# Designing a minibinder against a fibronectin type III domain protein

The surface our binder covers consists of β-strands and neighbouring loops, with exposed aromatic rings, small residues and positively charged side chains. It belongs to a fibronectin type III domain protein from [Eubacterium] siraeum CAG:80. The binder, 67 residues long, meets it with a loop and two helices.

Target sequence: MRIAGKTRIPNVAKFTGSAVSASAVKLDWSKNDKATGYVIEQYKGGRWTEIKAVDNDVTEITVEGLAKGTAYTFRIKSVKTVDGADKSSEYASVKVKTAE

Starting binder: EPPPPDMSPREAEDLFAFLIDSLGSNPTDEQYDNAVGIARGFPGLRRRFARRIRRHPRLRRRLEAAA

Here is the predicted structure of the unmutated complex.
Amino acid sequence: MRIAGKTRIPNVAKFTGSAVSASAVKLDWSKNDKATGYVIEQYKGGRWTEIKAVDNDVTEITVEGLAKGTAYTFRIKSVKTVDGADKSSEYASVKVKTAE
Amino acid sequence: EPPPPDMSPREAEDLFAFLIDSLGSNPTDEQYDNAVGIARGFPGLRRRFARRIRRHPRLRRRLEAAA
């Protein structure tokens, strides 16, 4: 059954990550016209930690300060904030290893 | 019983494999913590990956300590 109304927003599409150096990863995704922004998290220390929150006109970031030849995992959700009420999509995730 | 991490069992298996196969010869504490965090939420992974875990004695010890 489809949920009627405007409480849901679409998931982020085409979330990808690529190593741009031994210390940096580029994350990029498709713009979600139903969102006001995005929240990006990194899996670290046994939990998901928010590393960046950006406006909807941002569709890529570079995560720096990473260790070489190392596996990292990121996830992203769309958010919509209207009059102090927050709505979120489900997460999309990527796995990426920095360059050696 | 604690709730599983915010991921499906298949996602957890794929991520755990990715993390332990990426440890290299001198892993950092953060790399160990990431692998342990997945295994805590998905107990079957220790058994499923027992052979690969055995290749990494420090990971094995940390998994035992966290159990």

All structures and outcomes here are computed, and none has been confirmed by experiment. Each mutant is made from, and compared with, the best design so far, which we call the working design.

## 1. Asn34 to Asp

Asn34, in the binder's second helix, packs against target Tyr43 and Lys44 and hydrogen-bonds to Tyr43 and Gly45. With Asp here, binding is predicted to worsen. No reliable complex emerges, perhaps because Asp cannot donate the hydrogen bonds an amide can.

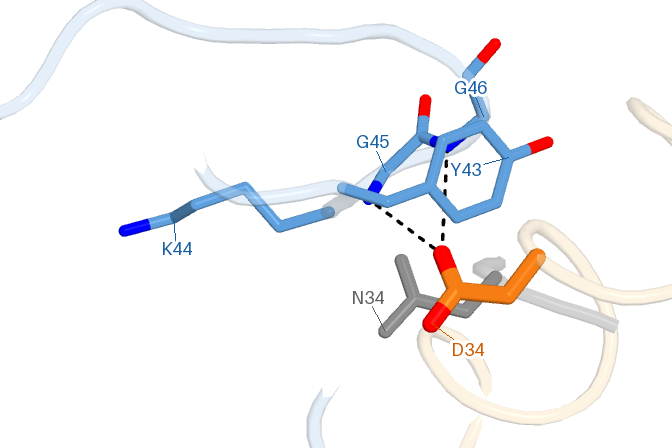
Asn34 to Asp near Tyr43, Lys44 and Gly45, with the old side chain gray, the new one orange and target residues blue. Dashes in these pictures mark polar contacts in a single prediction; the description keeps to bonds found in a majority of the models.

## 2. Met7 to Arg

Met7, in the binder's loop, rests on target Trp48. Arg appears detrimental to predicted binding. The mutant cannot be placed with confidence; a charged tip may suit this aromatic surface less well than Met does.

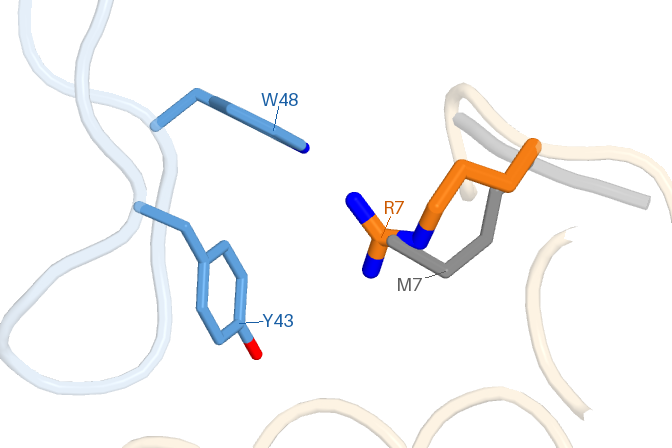
Met7 to Arg beside target Tyr43 and Trp48.

## 3. Leu15 to Ala and Phe18 to Leu

In the binder's first helix, Leu15 contacts target Thr73 and Lys95, while Phe18 contacts Ala71, Lys95 and Val96. In silico, the pair should lower affinity. The binding mode becomes uncertain, possibly through lost hydrophobic bulk, though we cannot apportion the blame.

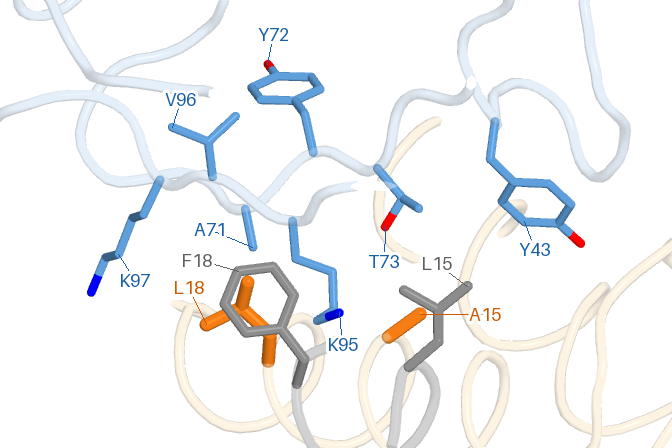
Leu15 to Ala and Phe18 to Leu, with target Ala71, Thr73, Lys95 and Val96.

## 4. Phe18 to Ile and Glu30 to Arg

Phe18 lies on the patch around target Ala71, while Glu30, in the second helix, grazes target Gln42 and Lys44. With both mutations in place, the binder is expected to bind worse. No dependable structure results; losing the ring or adding positive charge near Lys44 could each matter.

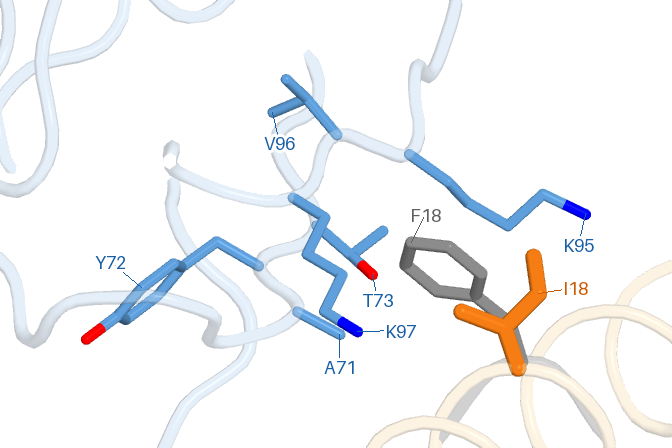
Phe18 to Ile, laid onto the earlier design's pose, near target Ala71, Lys95 and Val96.

## 5. Leu15 to Met and Ile38 to Thr

Leu15 touches target Thr73 and Lys95. Ile38, in the second helix, packs on target Tyr43 and makes a backbone hydrogen bond to it. This mutant probably binds better, according to the prediction, and becomes the working design.

Met15 reaches target Tyr43 and Trp48 as well as Thr73, Thr38 hydrogen-bonds to Tyr43, and binder Glu30 gains a hydrogen bond to target Tyr72. A flexible chain and a small hydroxyl may complement the aromatic rings, but this comparison cannot separate their contributions.

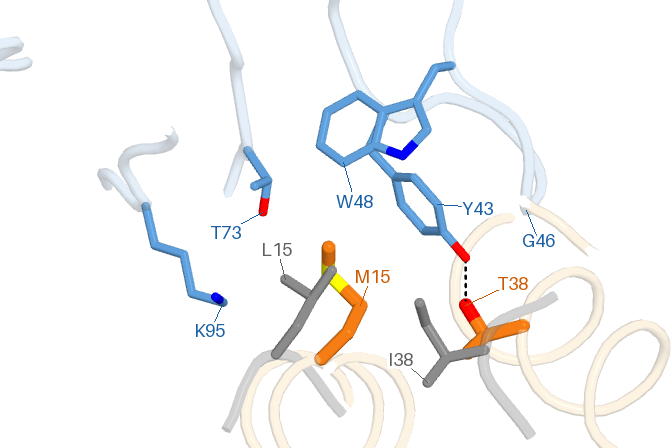
Leu15 to Met and Ile38 to Thr, with target Tyr43, Trp48 and Thr73.

## 6. Asp6 to Arg

Asp6, in the loop, holds target Arg75 through a salt bridge, packing and a backbone hydrogen bond. The computed effect of Arg on binding is unfavorable. Only the backbone bond survives, and like charges presumably repel.

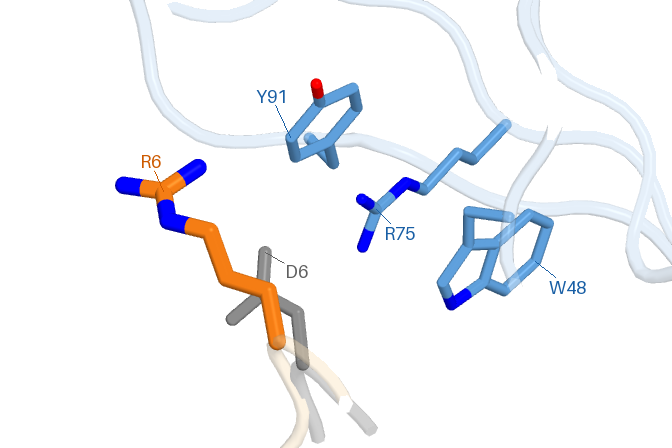
Asp6 to Arg near target Trp48, Arg75 and Tyr91.

## 7. Met7 to Val and Asp33 to Ile

Met7 now packs on target Tyr43, and Asp33, in the second helix, skims target Gly45 and Gly46. Binding is predicted to worsen greatly. The complex is too uncertain to interpret, although Val may lack reach and branched Ile may fit poorly.

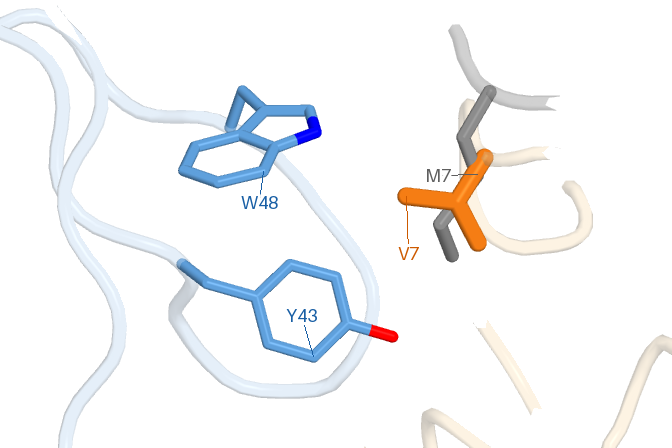
Met7 to Val beside target Tyr43 and Trp48.

## 8. Phe18 to Trp

Phe18 currently lies against target Ala71 and Lys95. Trp appears beneficial to modelled binding, and we carry it forward. It keeps both contacts, adds target Val96 and hydrogen-bonds to Thr73. The indole likely helps by offering both a broader face and an NH donor.

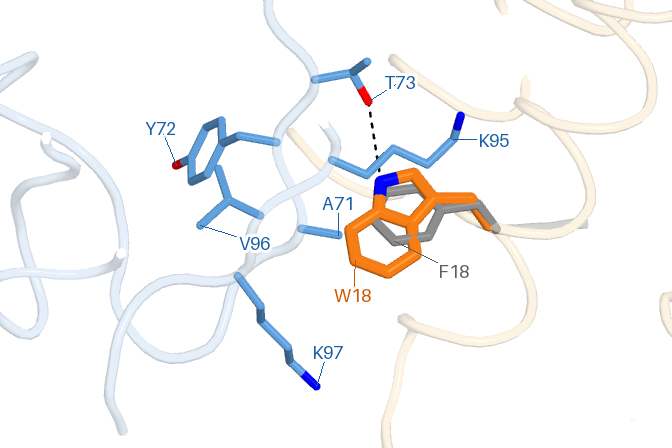
Phe18 to Trp among target Ala71, Thr73, Lys95 and Val96.

## 9. Gly37 to Ala

Gly37, in the second helix, only brushes target Gly45 and Gly46. In silico, Ala should leave affinity about the same, so we retain Gly. Contact stays marginal, suggesting that a methyl group is tolerated but adds little.

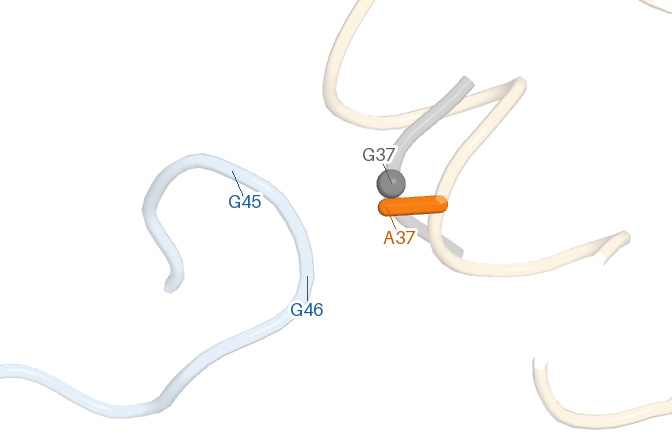
Gly37 to Ala opposite target Gly45 and Gly46.

## 10. Met7 to Trp and Asn34 to Met

Met7 contacts target Tyr43, and Asn34 hydrogen-bonds to the backbone of target Gly45. With these mutations, the binder is expected to bind far worse. No convincing arrangement is found; crowding in the loop, loss of the amide, or both may be responsible.

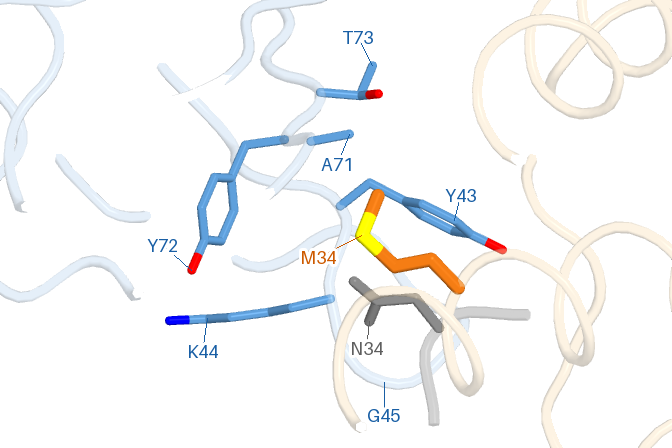
Asn34 to Met near target Tyr43, Lys44 and Gly45.

## 11. Thr38 to Met

Thr38 hydrogen-bonds to target Tyr43. The Met mutant probably binds worse, as modelled. Met38 packs on that ring and bonds to it through the backbone, but binder Met7 loses Tyr43 and binder Trp18 loses its bond to target Thr73. The longer side chain may shift the whole interface.

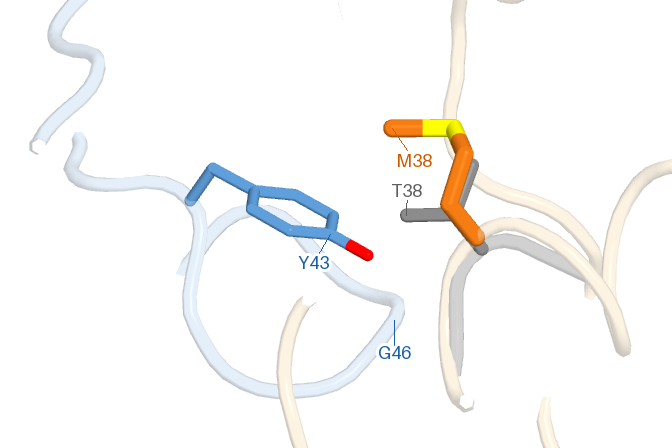
Thr38 to Met beside target Tyr43 and Gly46.

## 12. Asp6 to Pro and Asp33 to Glu

Asp6 forms a salt bridge with target Arg75, while Asp33 is at the fringe of target Gly45. The computed effect on binding is unfavorable. Pro6 makes no lasting contact and Glu33 remains peripheral, so the missing salt bridge is the likelier cause, though it is not isolated.

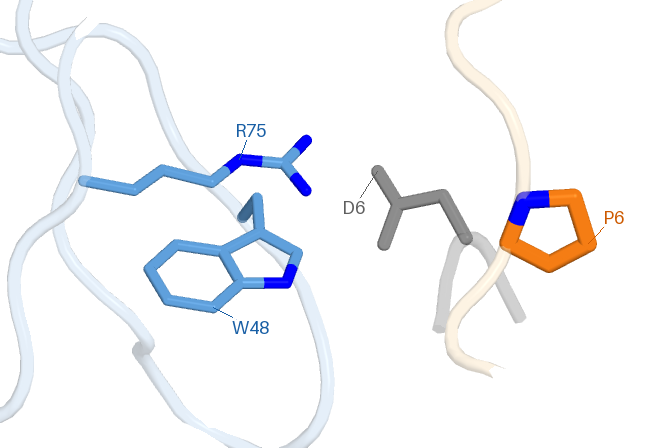
Asp6 to Pro near target Trp48 and Arg75.

## 13. Met15 to Tyr

Met15 nestles among target Tyr43, Trp48 and Thr73. With Tyr, binding is predicted to worsen sharply. The mutant has no trustworthy placement, perhaps because a rigid ring cannot fit where an aliphatic chain does.

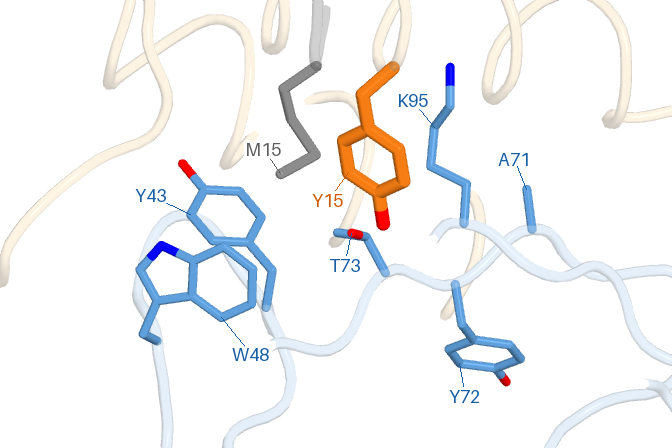
Met15 to Tyr among target Tyr43, Trp48 and Thr73.

## 14. Thr38 to Ile

This mutation restores the starting residue in place of the Thr that bonds to target Tyr43. It appears strongly detrimental to predicted binding. Ile packs on Tyr43 without a hydrogen bond, and the bonds from binder Trp18 to target Thr73 and binder Glu30 to target Tyr72 disappear. Thr38 thus matters in its own right here, probably for its small size and hydroxyl, which Met also lacks.

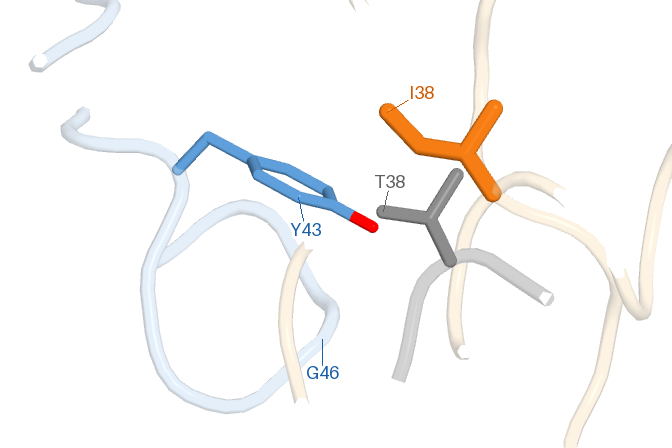
Thr38 to Ile beside target Tyr43 and Gly46.

## 15. Leu19 to Phe

Leu19, in the first helix, scarcely reaches target Tyr43. In silico, Phe should not appreciably alter affinity, and Leu stays. The ring packs on target Tyr43 and Ala71, and binder Trp18 gains a bond to the target Tyr72 backbone. These contacts do not explain the absence of a gain.

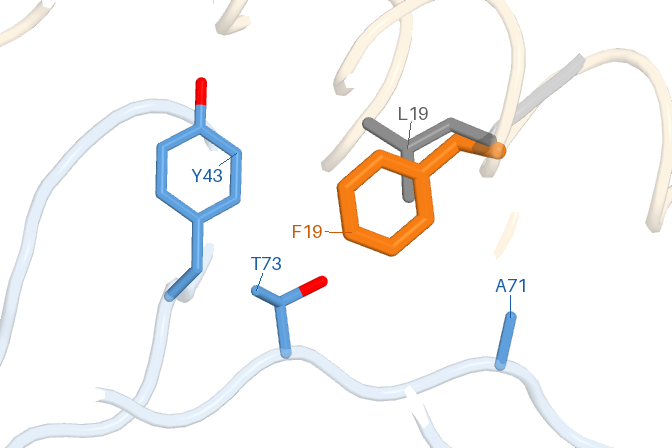
Leu19 to Phe near target Tyr43, Ala71 and Thr73.

## 16. Ser22 to Asn

Ser22, in the first helix, lightly touches target Ala71 and Lys97. With Asn in place, the binder is expected to bind better, and this becomes the working design.

Asn22 packs on Ala71 and hydrogen-bonds to Lys97, probably because it reaches farther than Ser. Elsewhere, binder Pro5 and Asp6 gain packing on target Tyr43 and Arg75 respectively, and Trp18 bonds to the target Tyr72 backbone.

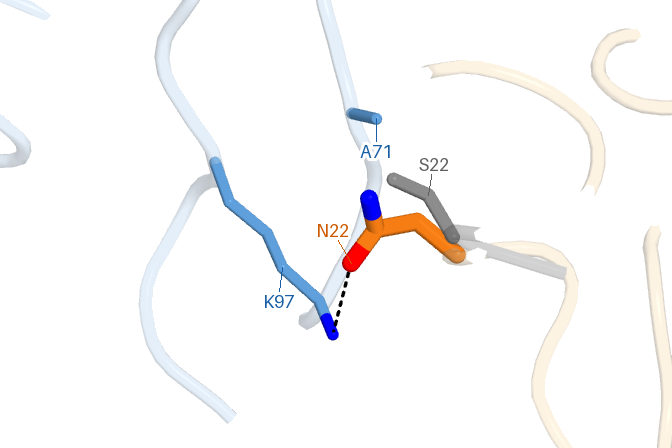
Ser22 to Asn beside target Ala71 and Lys97.

## 17. Asp33 to Tyr

Asp33 makes only glancing contact with target Gly45 and Gly46. The Tyr mutant probably binds far worse, by prediction. Its ring packs on Gly45, but binder Pro5 leaves target Tyr43, and Asp6 loses backbone bonds to target Trp48 and Arg75. Bulk here may dislodge the binder's loop.

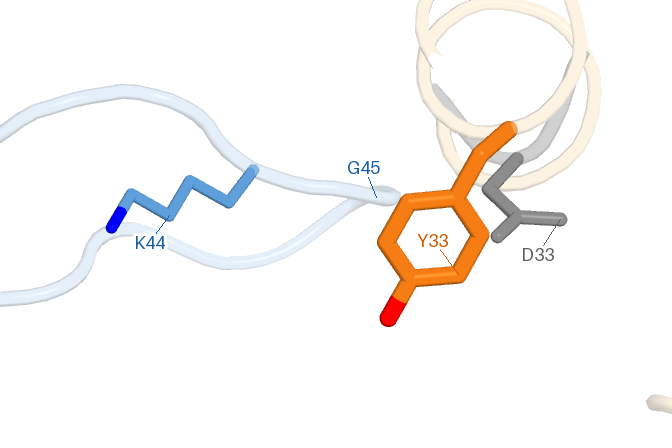
Asp33 to Tyr near target Lys44 and Gly45.

## 18. Gln31 to Lys

Gln31, in the second helix, leans on target Thr70. The computed effect of Lys on binding is strongly unfavorable. Lys keeps that contact and bonds to the target Gly69 backbone, while binder Trp18 loses its bond to target Tyr72. The contacts hardly account for so large a drop.

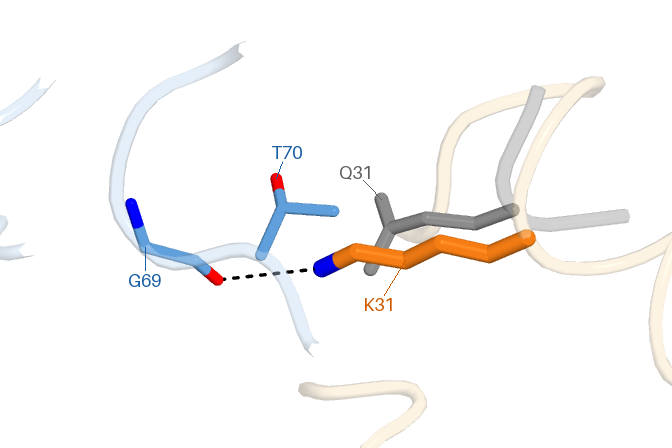
Gln31 to Lys beside target Gly69 and Thr70.

## 19. Asp6 to Gly and Asp14 to Ser

Asp6 has its salt bridge and packing with target Arg75, plus backbone bonds to Arg75 and Trp48. Asp14, in the first helix, just reaches target Lys95. Binding is predicted to worsen greatly.

Ser14 hydrogen-bonds to Lys95, but Gly6 keeps only the backbone bond to Arg75. Binder Pro5 also loses target Tyr43 and Gly46, and Met7 loses Trp48. A looser loop and the removal of two negative charges could both contribute.

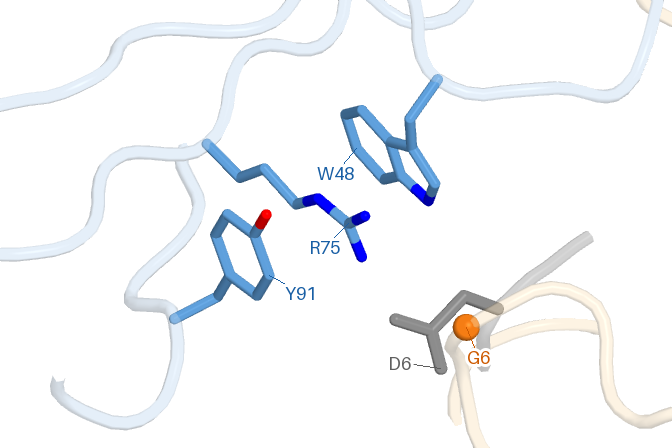
Asp6 to Gly near target Trp48, Arg75 and Tyr91.

## The resulting design

The best design is mutant 16, which combines Leu15 to Met, Phe18 to Trp, Ser22 to Asn and Ile38 to Thr. Its interface is modelled with confidence, and it is predicted to bind far better than the starting binder.

Final binder: EPPPPDMSPREAEDMFAWLIDNLGSNPTDEQYDNAVGTARGFPGLRRRFARRIRRHPRLRRRLEAAA

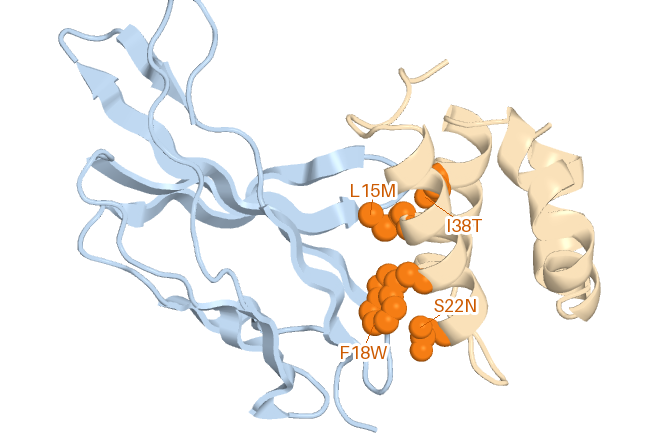
The final complex, with the target pale blue, the binder pale orange and side chains that differ from the start as orange spheres.

## What this target wants

Around target Tyr43 and Trp48, the predictions favor flexible hydrophobic side chains, Met7 and Met15, with Pro5 packing alongside and a small hydroxyl residue, Thr38, bonding to Tyr43. Over target Ala71, Thr73, Lys95 and Val96, they favor the large, hydrogen-bonding ring of Trp18.

Polar binder residues complete the modelled interface: acidic Asp6 at target Arg75 and Glu30 at Tyr72, and neutral amides in Asn22 at Lys97, Gln31 at Thr70 and Asn34 at Gly45.

The predictions argue against positive charge at binder positions 6, 7 and 31, Asp at 34, Tyr at 15 or 33, and larger hydrophobic residues at 38. They favor a new contact chiefly when the existing ones survive, and even then a gain is not assured.